# Mutating a minibinder against a Verrucomicrobiaceae NUDIX hydrolase

The target was a NUDIX hydrolase from Verrucomicrobiaceae.

Target sequence: MVSNSFPSQSGNYFYEPVMQASAIPYEVTEEGIRVCLIATQNKKRWVFPKASQEGRCSREVAIRAAQEEAGVSGRISEKPVGHYKRLKGSCLYLVEVFPLEVTAYLRGWREIGERQRRWMDATQAAQVLVNPELQDMLWRALKALGPQVAAGAMQSGRVREQMS

Starting binder: HKTLREILKEVIEELFKVLHEVEKREEENGEDLEELIYLLRRAIIEAIEVLKNPNASEKELKAQIAKSRAVLKEVREELAKQ

Modelled complex:
């Protein structure tokens, strides 16, 4: 059993968060946007892929997190849609969050078989993301993508509405 | 005579203590205590942010101490329901 040494028991506080980056992997379909979630290790929660920056560019870290935890790669957004803080053990983390448009699926990745991966539409994702800060990141991502997706959907619809 | 910041530090340490008790209970008993764990973690994050703010007023410090103690009370009451 790993006994965590808690800073609060020694009276020390760690006010500088460890930096992390996270990706919201997504695909645009004719039915709308769907996102990729992964289960936590204890399988009680659904979350987005994330990894520690350790001094690296947050966009690169978010891409790597998507690859290693969810087995996807693609085009990462230029700017984050937001950030949130999380606590695990005695460590405070600050997580920057980037939408990532999936363009490729990997056949093998580091956490395959360890964490479930599931694609969900936006409504389903909002229901299973029980942590409010993750819900907020989802909504920010959908807002950032909405005008872009709506513009593309109108162009596609007008060009491709010959079928309906 | 403790300052408000010293009191807030003590409350933060108590929040950590209760968090680890709840995490241990979930691990040992298989109970789903994730909502309590989340509540405690958010309370700790918020309290640390107030403590780190050198410009936090006495009113803000008192408000955070009260909010953090309310979380402790709620969690302890919930744990007592076995």
């Amino acid at each position: 059993m790993v006994s965590n040494s808690f800073p609060s028991q020694s009276g020390n506080y760690f006010y500088e968060p460890v930096m992390q980056a996270s990706a919201i992997p997504y695909e645009v379909t004719e039915e709308g946007i769907r996102v990729c979630l992964i289960a936590t290790q204890n399988k009680k929660r659904w979350v987005f892929p994330k990894a520690s920056q350790e001094g690296r560019c947050s966009r690169e870290v978010a891409i790597r997190a998507a690859q290693e935890e969810a087995g996807v790669s693609g085009r990462i957004s230029e700017k984050p849609v937001g950030h949130y803080k999380r606590l695990k053990g005695s460590c405070l983390y600050l997580v920057e969050v980037f939408p990532l448009e999936v363009t490729a699926y990997l056949r093998g990745w580091r956490e395959i078989g360890e964490r479930q991966r599931r694609w969900m539409d936006a409504t389903q994702a909002a229901q299973v993301l029980v942590n409010p800060e993750l819900q907020d990141m989802l909504w920010r991502a959908l807002k950032a993508l909405g005008p872009q997706v709506a513009a593309g959907a109108m162009q596609s619809g007008r060009v491709r509405e010959q079928m309906s | 005579h403790k300052t408000l910041r010293e009191i807030l530090k003590e409350v933060i340490e108590e929040l950590f203590k209760v968090l680890h008790e709840v995490e241990k209970r979930e691990e040992e008993n298989g109970e789903d205590l994730e909502e309590l764990i989340y509540l405690l973690r958010r309370a700790i994050i918020e309290a640390i942010e107030v403590l780190k703010n050198p410009n936090a007023s006495e009113k803000e410090l008192k408000a955070q101490i009260a909010k953090s103690r309310a979380v402790l009370k709620e969690v302890r009451e919930e744990l007592a329901k076995q």

Every structure and binding outcome here was computed, not measured.

## Step 1

Ile12→Met + Arg41→Tyr + Leu51→Gln gave a large predicted loss against the starting binder, which remained the reference. Binder Ile12 had rested on target Tyr13, and binder Arg41 on target Leu87. A rigid ring may have fitted beside that leucine less well than a flexible chain, but the variant could not be placed reliably.

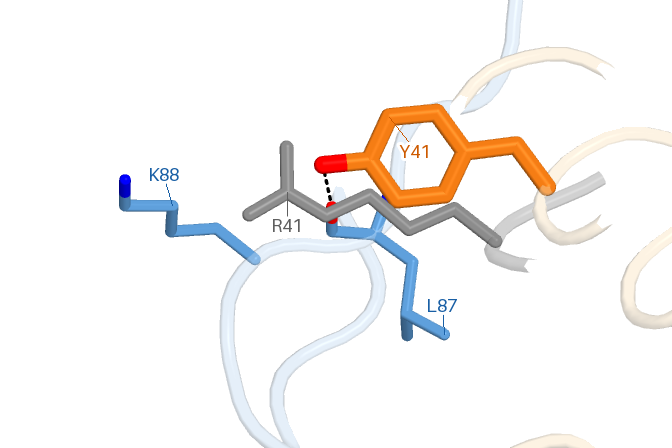
Arg41→Tyr, with the old side chain gray, the new one orange, and target Leu87 and Lys88 blue. Only one of the repeated predictions is pictured each time, with dashes for its possible hydrogen bonds; some don't hold up in repeat predictions, and the text doesn't count them.

## Step 2

Leu19→Asn + Leu39→Glu + Arg41→Lys was predicted to boost binding and became the reference. In helix 2, Lys41 kept the packing on target Leu87 and added a hydrogen bond to its backbone. In helix 1, Asn19 grazed target Leu87 and Gly89. Binder position 39 had no steady partner.

The binder shifted, losing contacts with target Asn42 and Lys44, while its Glu23 reached target Lys88 and the Gly89 backbone. Pairing with exposed backbone plausibly helped, though no mutation was isolated.

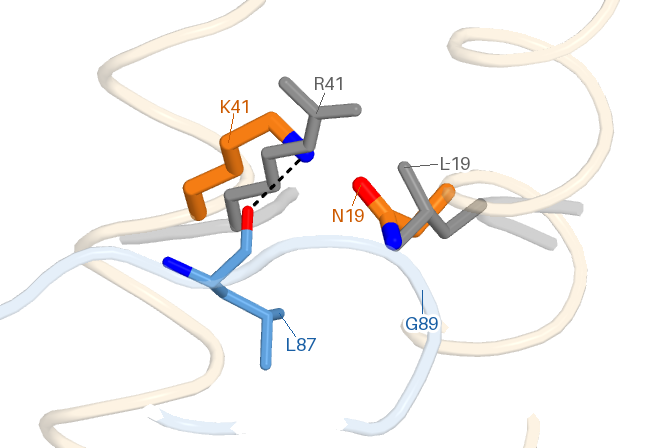
Arg41→Lys and Leu19→Asn with target Leu87 and Gly89.

## Step 3

Predicted affinity was much lower with Glu13→Asn + Ile37→Leu + Tyr38→His. Tyr38, in helix 2, had hydrogen-bonded to target Arg45 and lain across Val130, Asn131 and Pro132. In the shifted complex, histidine kept only the proline contact, suggesting that its smaller ring could not span the patch. The other two positions had made only glancing contacts.

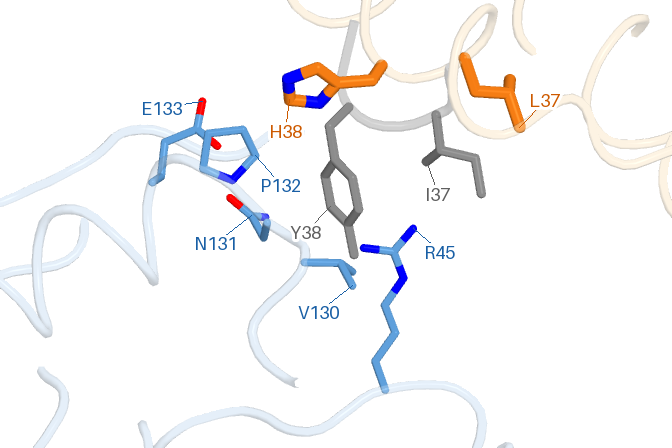
Tyr38→His and Ile37→Leu with target Arg45 and Val130 through Glu133.

## Step 4

Asn19→Leu + Glu23→Lys + Glu35→Asp was predicted to diminish binding sharply. Binder Lys23 lost glutamate's contacts with target Lys88 and Gly89, perhaps because the two lysines repelled each other. The binder moved and its Asp35 formed a salt bridge with target Arg45, but one new ion pair did not rescue the design.

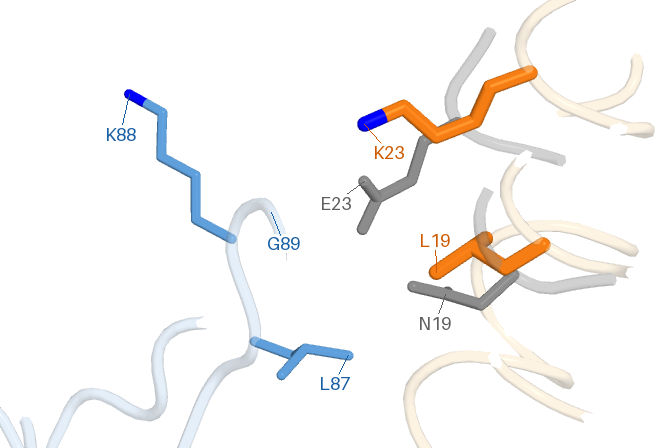
Glu23→Lys and Asn19→Leu with target Leu87, Lys88 and Gly89.

## Step 5

Glu35→Asp + Tyr38→Lys + Glu49→Arg brought a large predicted loss and no dependable pose. In the reference, binder Tyr38 bonded to target Arg45, and binder Glu49 formed a salt bridge with target Lys85. Both replacements would have presented a positive charge to a positive partner, a likely source of trouble.

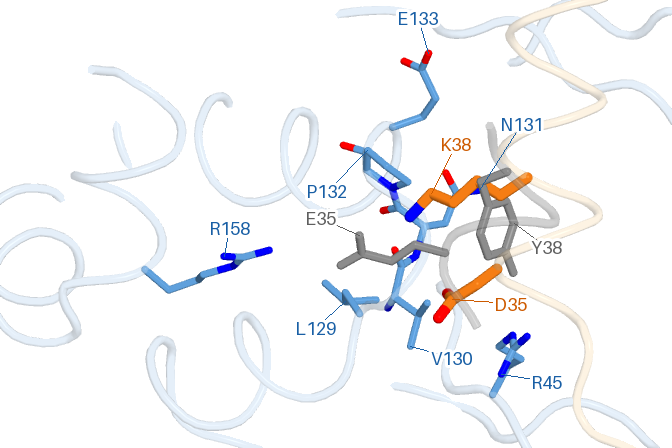
Tyr38→Lys and Glu35→Asp laid onto the reference pose, with target residues including Arg45, Val130 and Pro132.

## Step 6

Glu13→Gln + His20→Ala + Glu31→Ile produced a predicted gain and became the reference. In the binder's loop, Glu31 had lacked a steady partner, whereas Ile31 made a backbone hydrogen bond to target Lys44. An isoleucine side chain cannot hydrogen-bond, so it may have helped by shaping the loop. Binder Gln13 and Ala20 made no lasting contact but could have contributed indirectly. Binder Phe16 also moved from target Phe6 to Ser90.

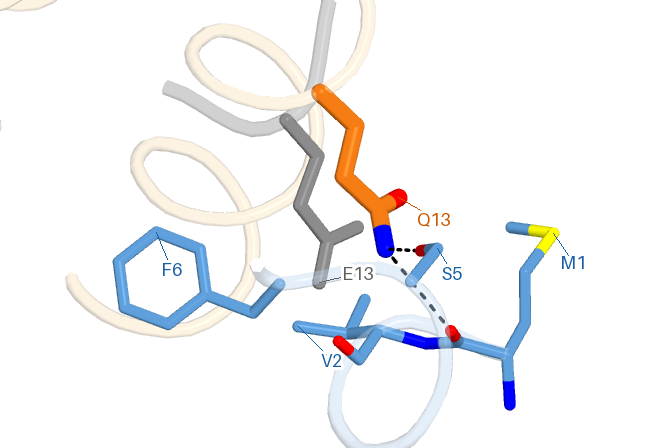
Glu13→Gln with target Met1, Val2, Ser5 and Phe6.

## Step 7

With Asn19→Leu + Lys41→Leu + Ile45→Ser, predicted affinity was far lower, and the pose was uncertain. In the new reference, binder Asn19 and Lys41 hydrogen-bonded to the backbone of target Gly89 and Leu87, respectively, which leucine side chains cannot do. Serine also removed the nonpolar bulk that had met target Lys85 and Leu92. Any of the three could have mattered.

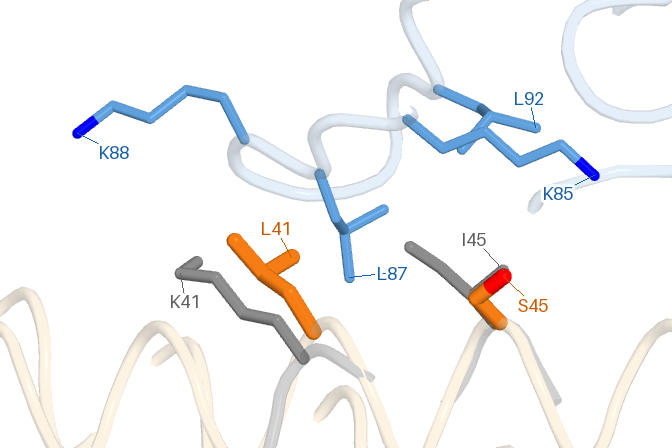
Ile45→Ser and Lys41→Leu laid onto the reference pose, with target Lys85, Leu87, Lys88 and Leu92.

## Step 8

Gln13→Glu + Asn19→Leu + Arg42→Gln led to a large predicted loss. Binder Leu19 gave up the bond to target Gly89 and only brushed Leu87. As the binder shifted, its Glu23 left target Lys88 and Gly89, and its Glu26 left target Arg45. Since binder positions 13 and 42 had little contact, losing the asparagine seemed the likeliest cause, although the added net negative charge could have contributed.

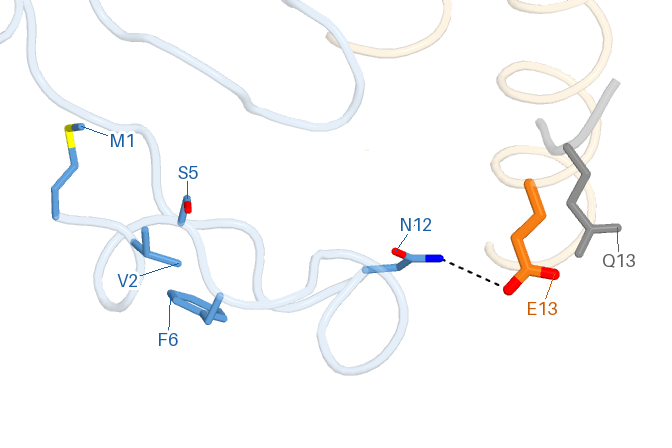
Gln13→Glu with target Met1, Val2, Ser5, Phe6 and Asn12.

## Step 9

Lys9→Ser + Glu23→Asp + Ile45→Val was predicted to diminish binding greatly. Binder Asp23 still bonded to target Gly89 but no longer lay against Lys88, and binder Val45 kept target Lys85 but lost Leu92. The pose changed, with binder Ser9 meeting target Phe6. Aspartate and valine were each just one carbon smaller than their predecessors, suggesting that reach mattered even when chemistry was conserved.

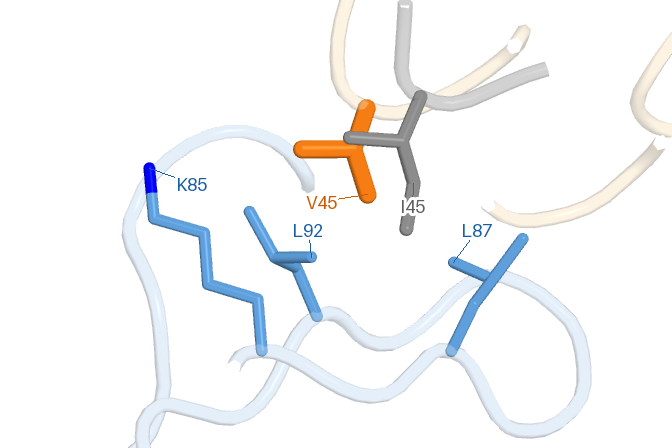
Ile45→Val with target Lys85, Leu87 and Leu92.

## Step 10

Phe16→Leu + Lys59→Glu + Leu72→Ala left predicted affinity essentially unchanged, so the reference stayed. Leu16, in helix 1, held on to target Ser90 but not Leu87, while binder Ile45 picked up target Arg86. The aromatic ring appeared dispensable in this combination. Positions 59 and 72, in binder helix 3, had no steady target contact before or after.

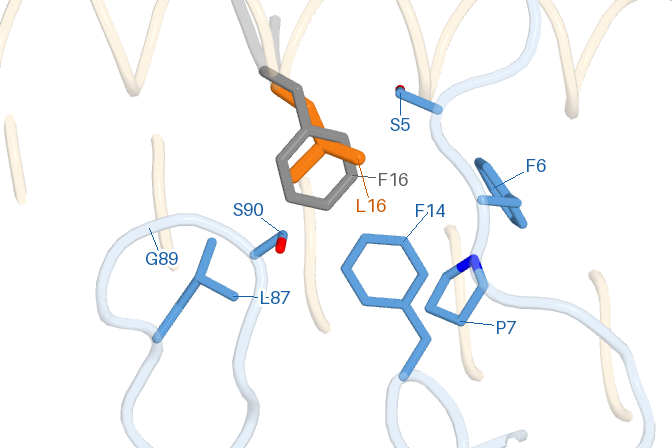
Phe16→Leu with target residues including Phe6, Leu87 and Ser90.

## Step 11

For Glu26→Tyr + Asp32→Glu + Tyr38→Arg, the predicted loss was large. All three original residues had engaged target Arg45, the acids through salt bridges and the tyrosine through a hydrogen bond. Those links vanished, and binder Arg38 brought its own positive charge close to that arginine. A replacement salt bridge from binder Glu34 in the shifted complex was apparently not enough.

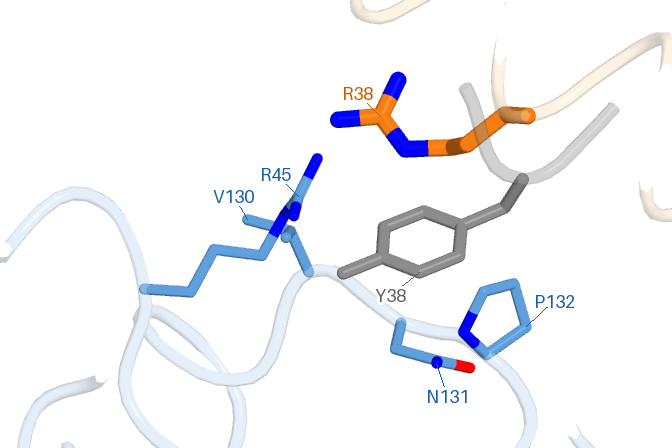
Tyr38→Arg with target Arg45, Val130, Asn131 and Pro132.

## Step 12

Predicted affinity was much lower after Phe16→Tyr + Ile44→Thr + Ile45→Lys, and no trustworthy pose emerged. Binder Phe16 and Ile44 had both packed against target Leu87, and binder Ile45 against target Lys85 and Leu92. Making all three more polar probably spoiled this hydrophobic patch, and the new lysine may also have repelled target Lys85.

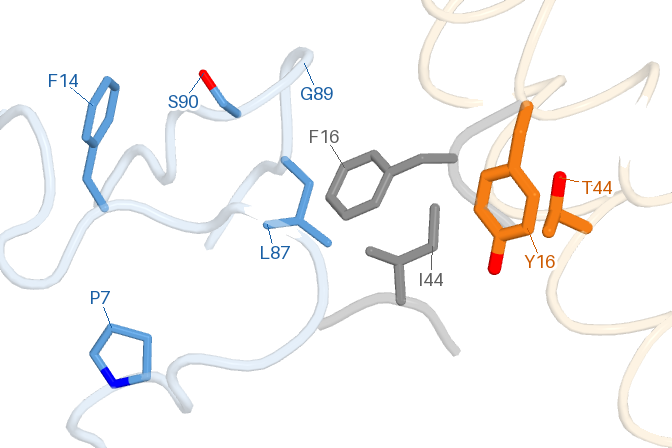
Phe16→Tyr and Ile44→Thr with target Pro7, Phe14, Leu87, Gly89 and Ser90.

## Step 13

Glu35→Asp + Ile37→Lys + Glu49→Asp, all in helix 2, was predicted to diminish binding. Binder Asp35 lost the contact with target Val130, and binder Asp49 lost the salt bridge to target Lys85, consistent with both acids being too short. Binder Lys37 merely skimmed target Leu87. The binder also moved, and its Tyr38 parted from target Arg45 and Val130.

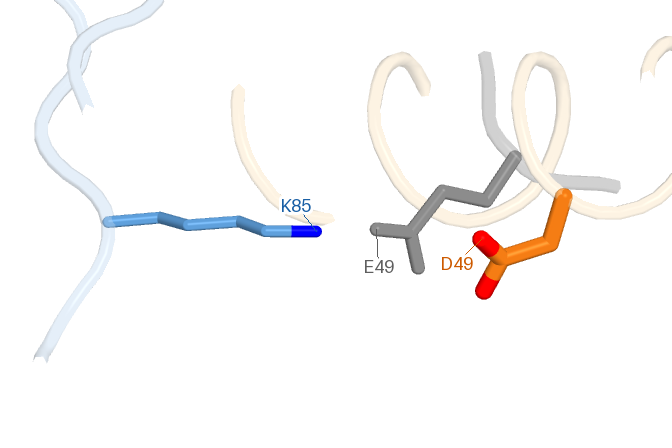
Glu49→Asp with target Lys85.

## Step 14

Gln13→Glu + Glu23→Arg + Tyr38→Leu gave a large predicted loss, leaving the binder's placement unresolved. Judging from the reference, arginine would have put a like charge beside target Lys88. Leucine lacked both a hydroxyl for target Arg45 and a broad ring to cover Val130 through Pro132.

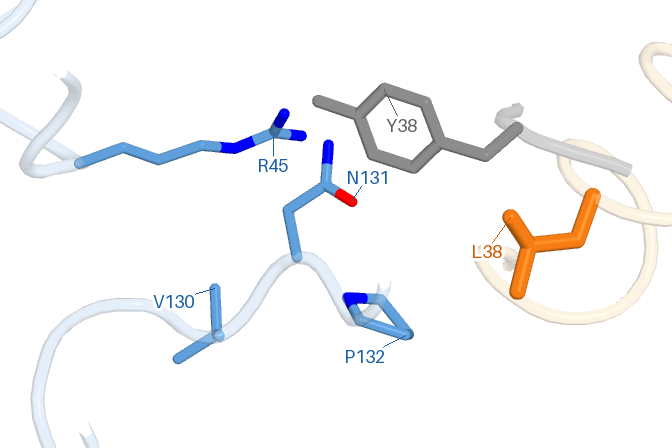
Tyr38→Leu with target Arg45, Val130, Asn131 and Pro132.

## Step 15

Gln13→Val + Glu26→Arg + Lys52→Glu made predicted affinity far lower. Reversing the charge at binder position 26 removed its salt bridge with target Arg45, and in the altered pose binder Glu23 lost target Lys88 and Gly89. Binder Glu52 paired with target Lys85 and binder Val13 met target Phe14, but these additions seemingly counted for less than the lost contacts.

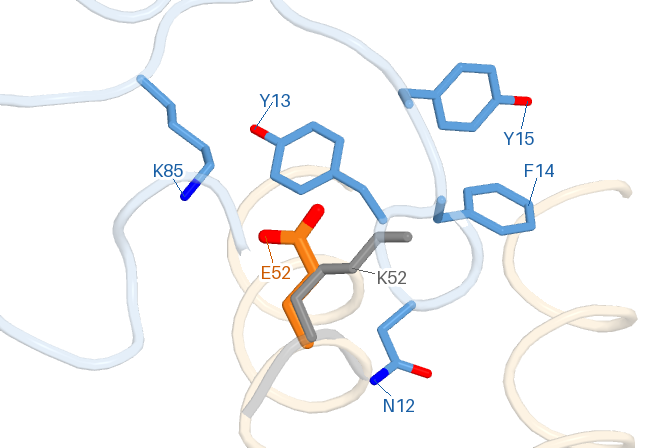
Lys52→Glu, with the old binder laid onto the new pose, beside target Asn12 through Tyr15 and Lys85.

## What the target wants from a binder

The best design came from step 6 and showed a large predicted gain over the start, with a confidently modelled interface. It carried Glu13→Gln + Leu19→Asn + His20→Ala + Glu31→Ile + Leu39→Glu + Arg41→Lys.

Final binder: HKTLREILKEVIQELFKVNAEVEKREEENGIDLEELIYELKRAIIEAIEVLKNPNASEKELKAQIAKSRAVLKEVREELAKQ

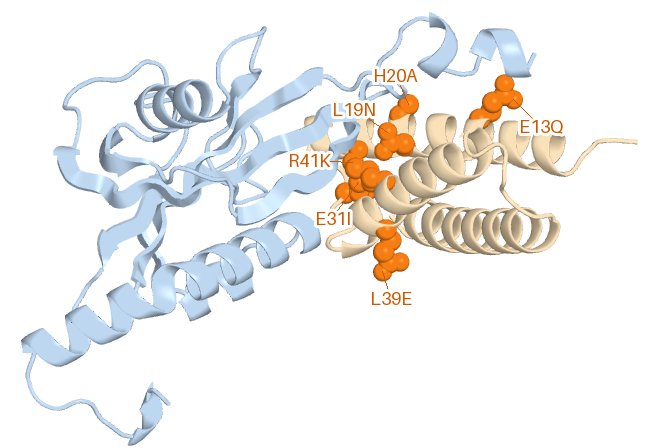
The final complex, with the target pale blue, the binder pale orange, and side chains that differ from the start as orange spheres.

Because mutations always came in threes, individual roles remained inferences. The predictions favored acids facing the target's basic residues: binder Glu23 and Glu27 at target Lys88, binder Glu26 and Asp32 at target Arg45, and binder Glu49 at target Lys85. They also favored hydrogen-bonding side chains, Asn19 and Lys41, for the backbone of target Gly89 and Leu87, and a loop whose Ile31 backbone reached target Lys44.

For packing, they favored binder Tyr38 across target Val130 through Pro132, nonpolar binder residues at 16 and 44 near target Leu87, and binder Ile45 against target Lys85 and Leu92. Leucine was tolerated at position 16.

The binder changes to avoid, all found in variants with predicted losses, were positive charges at 23, 26, 38, 45 or 49, shorter side chains at 23, 35, 45 or 49, added polarity in the hydrophobic patch, and the tested replacements of Asn19, Tyr38 and Lys41.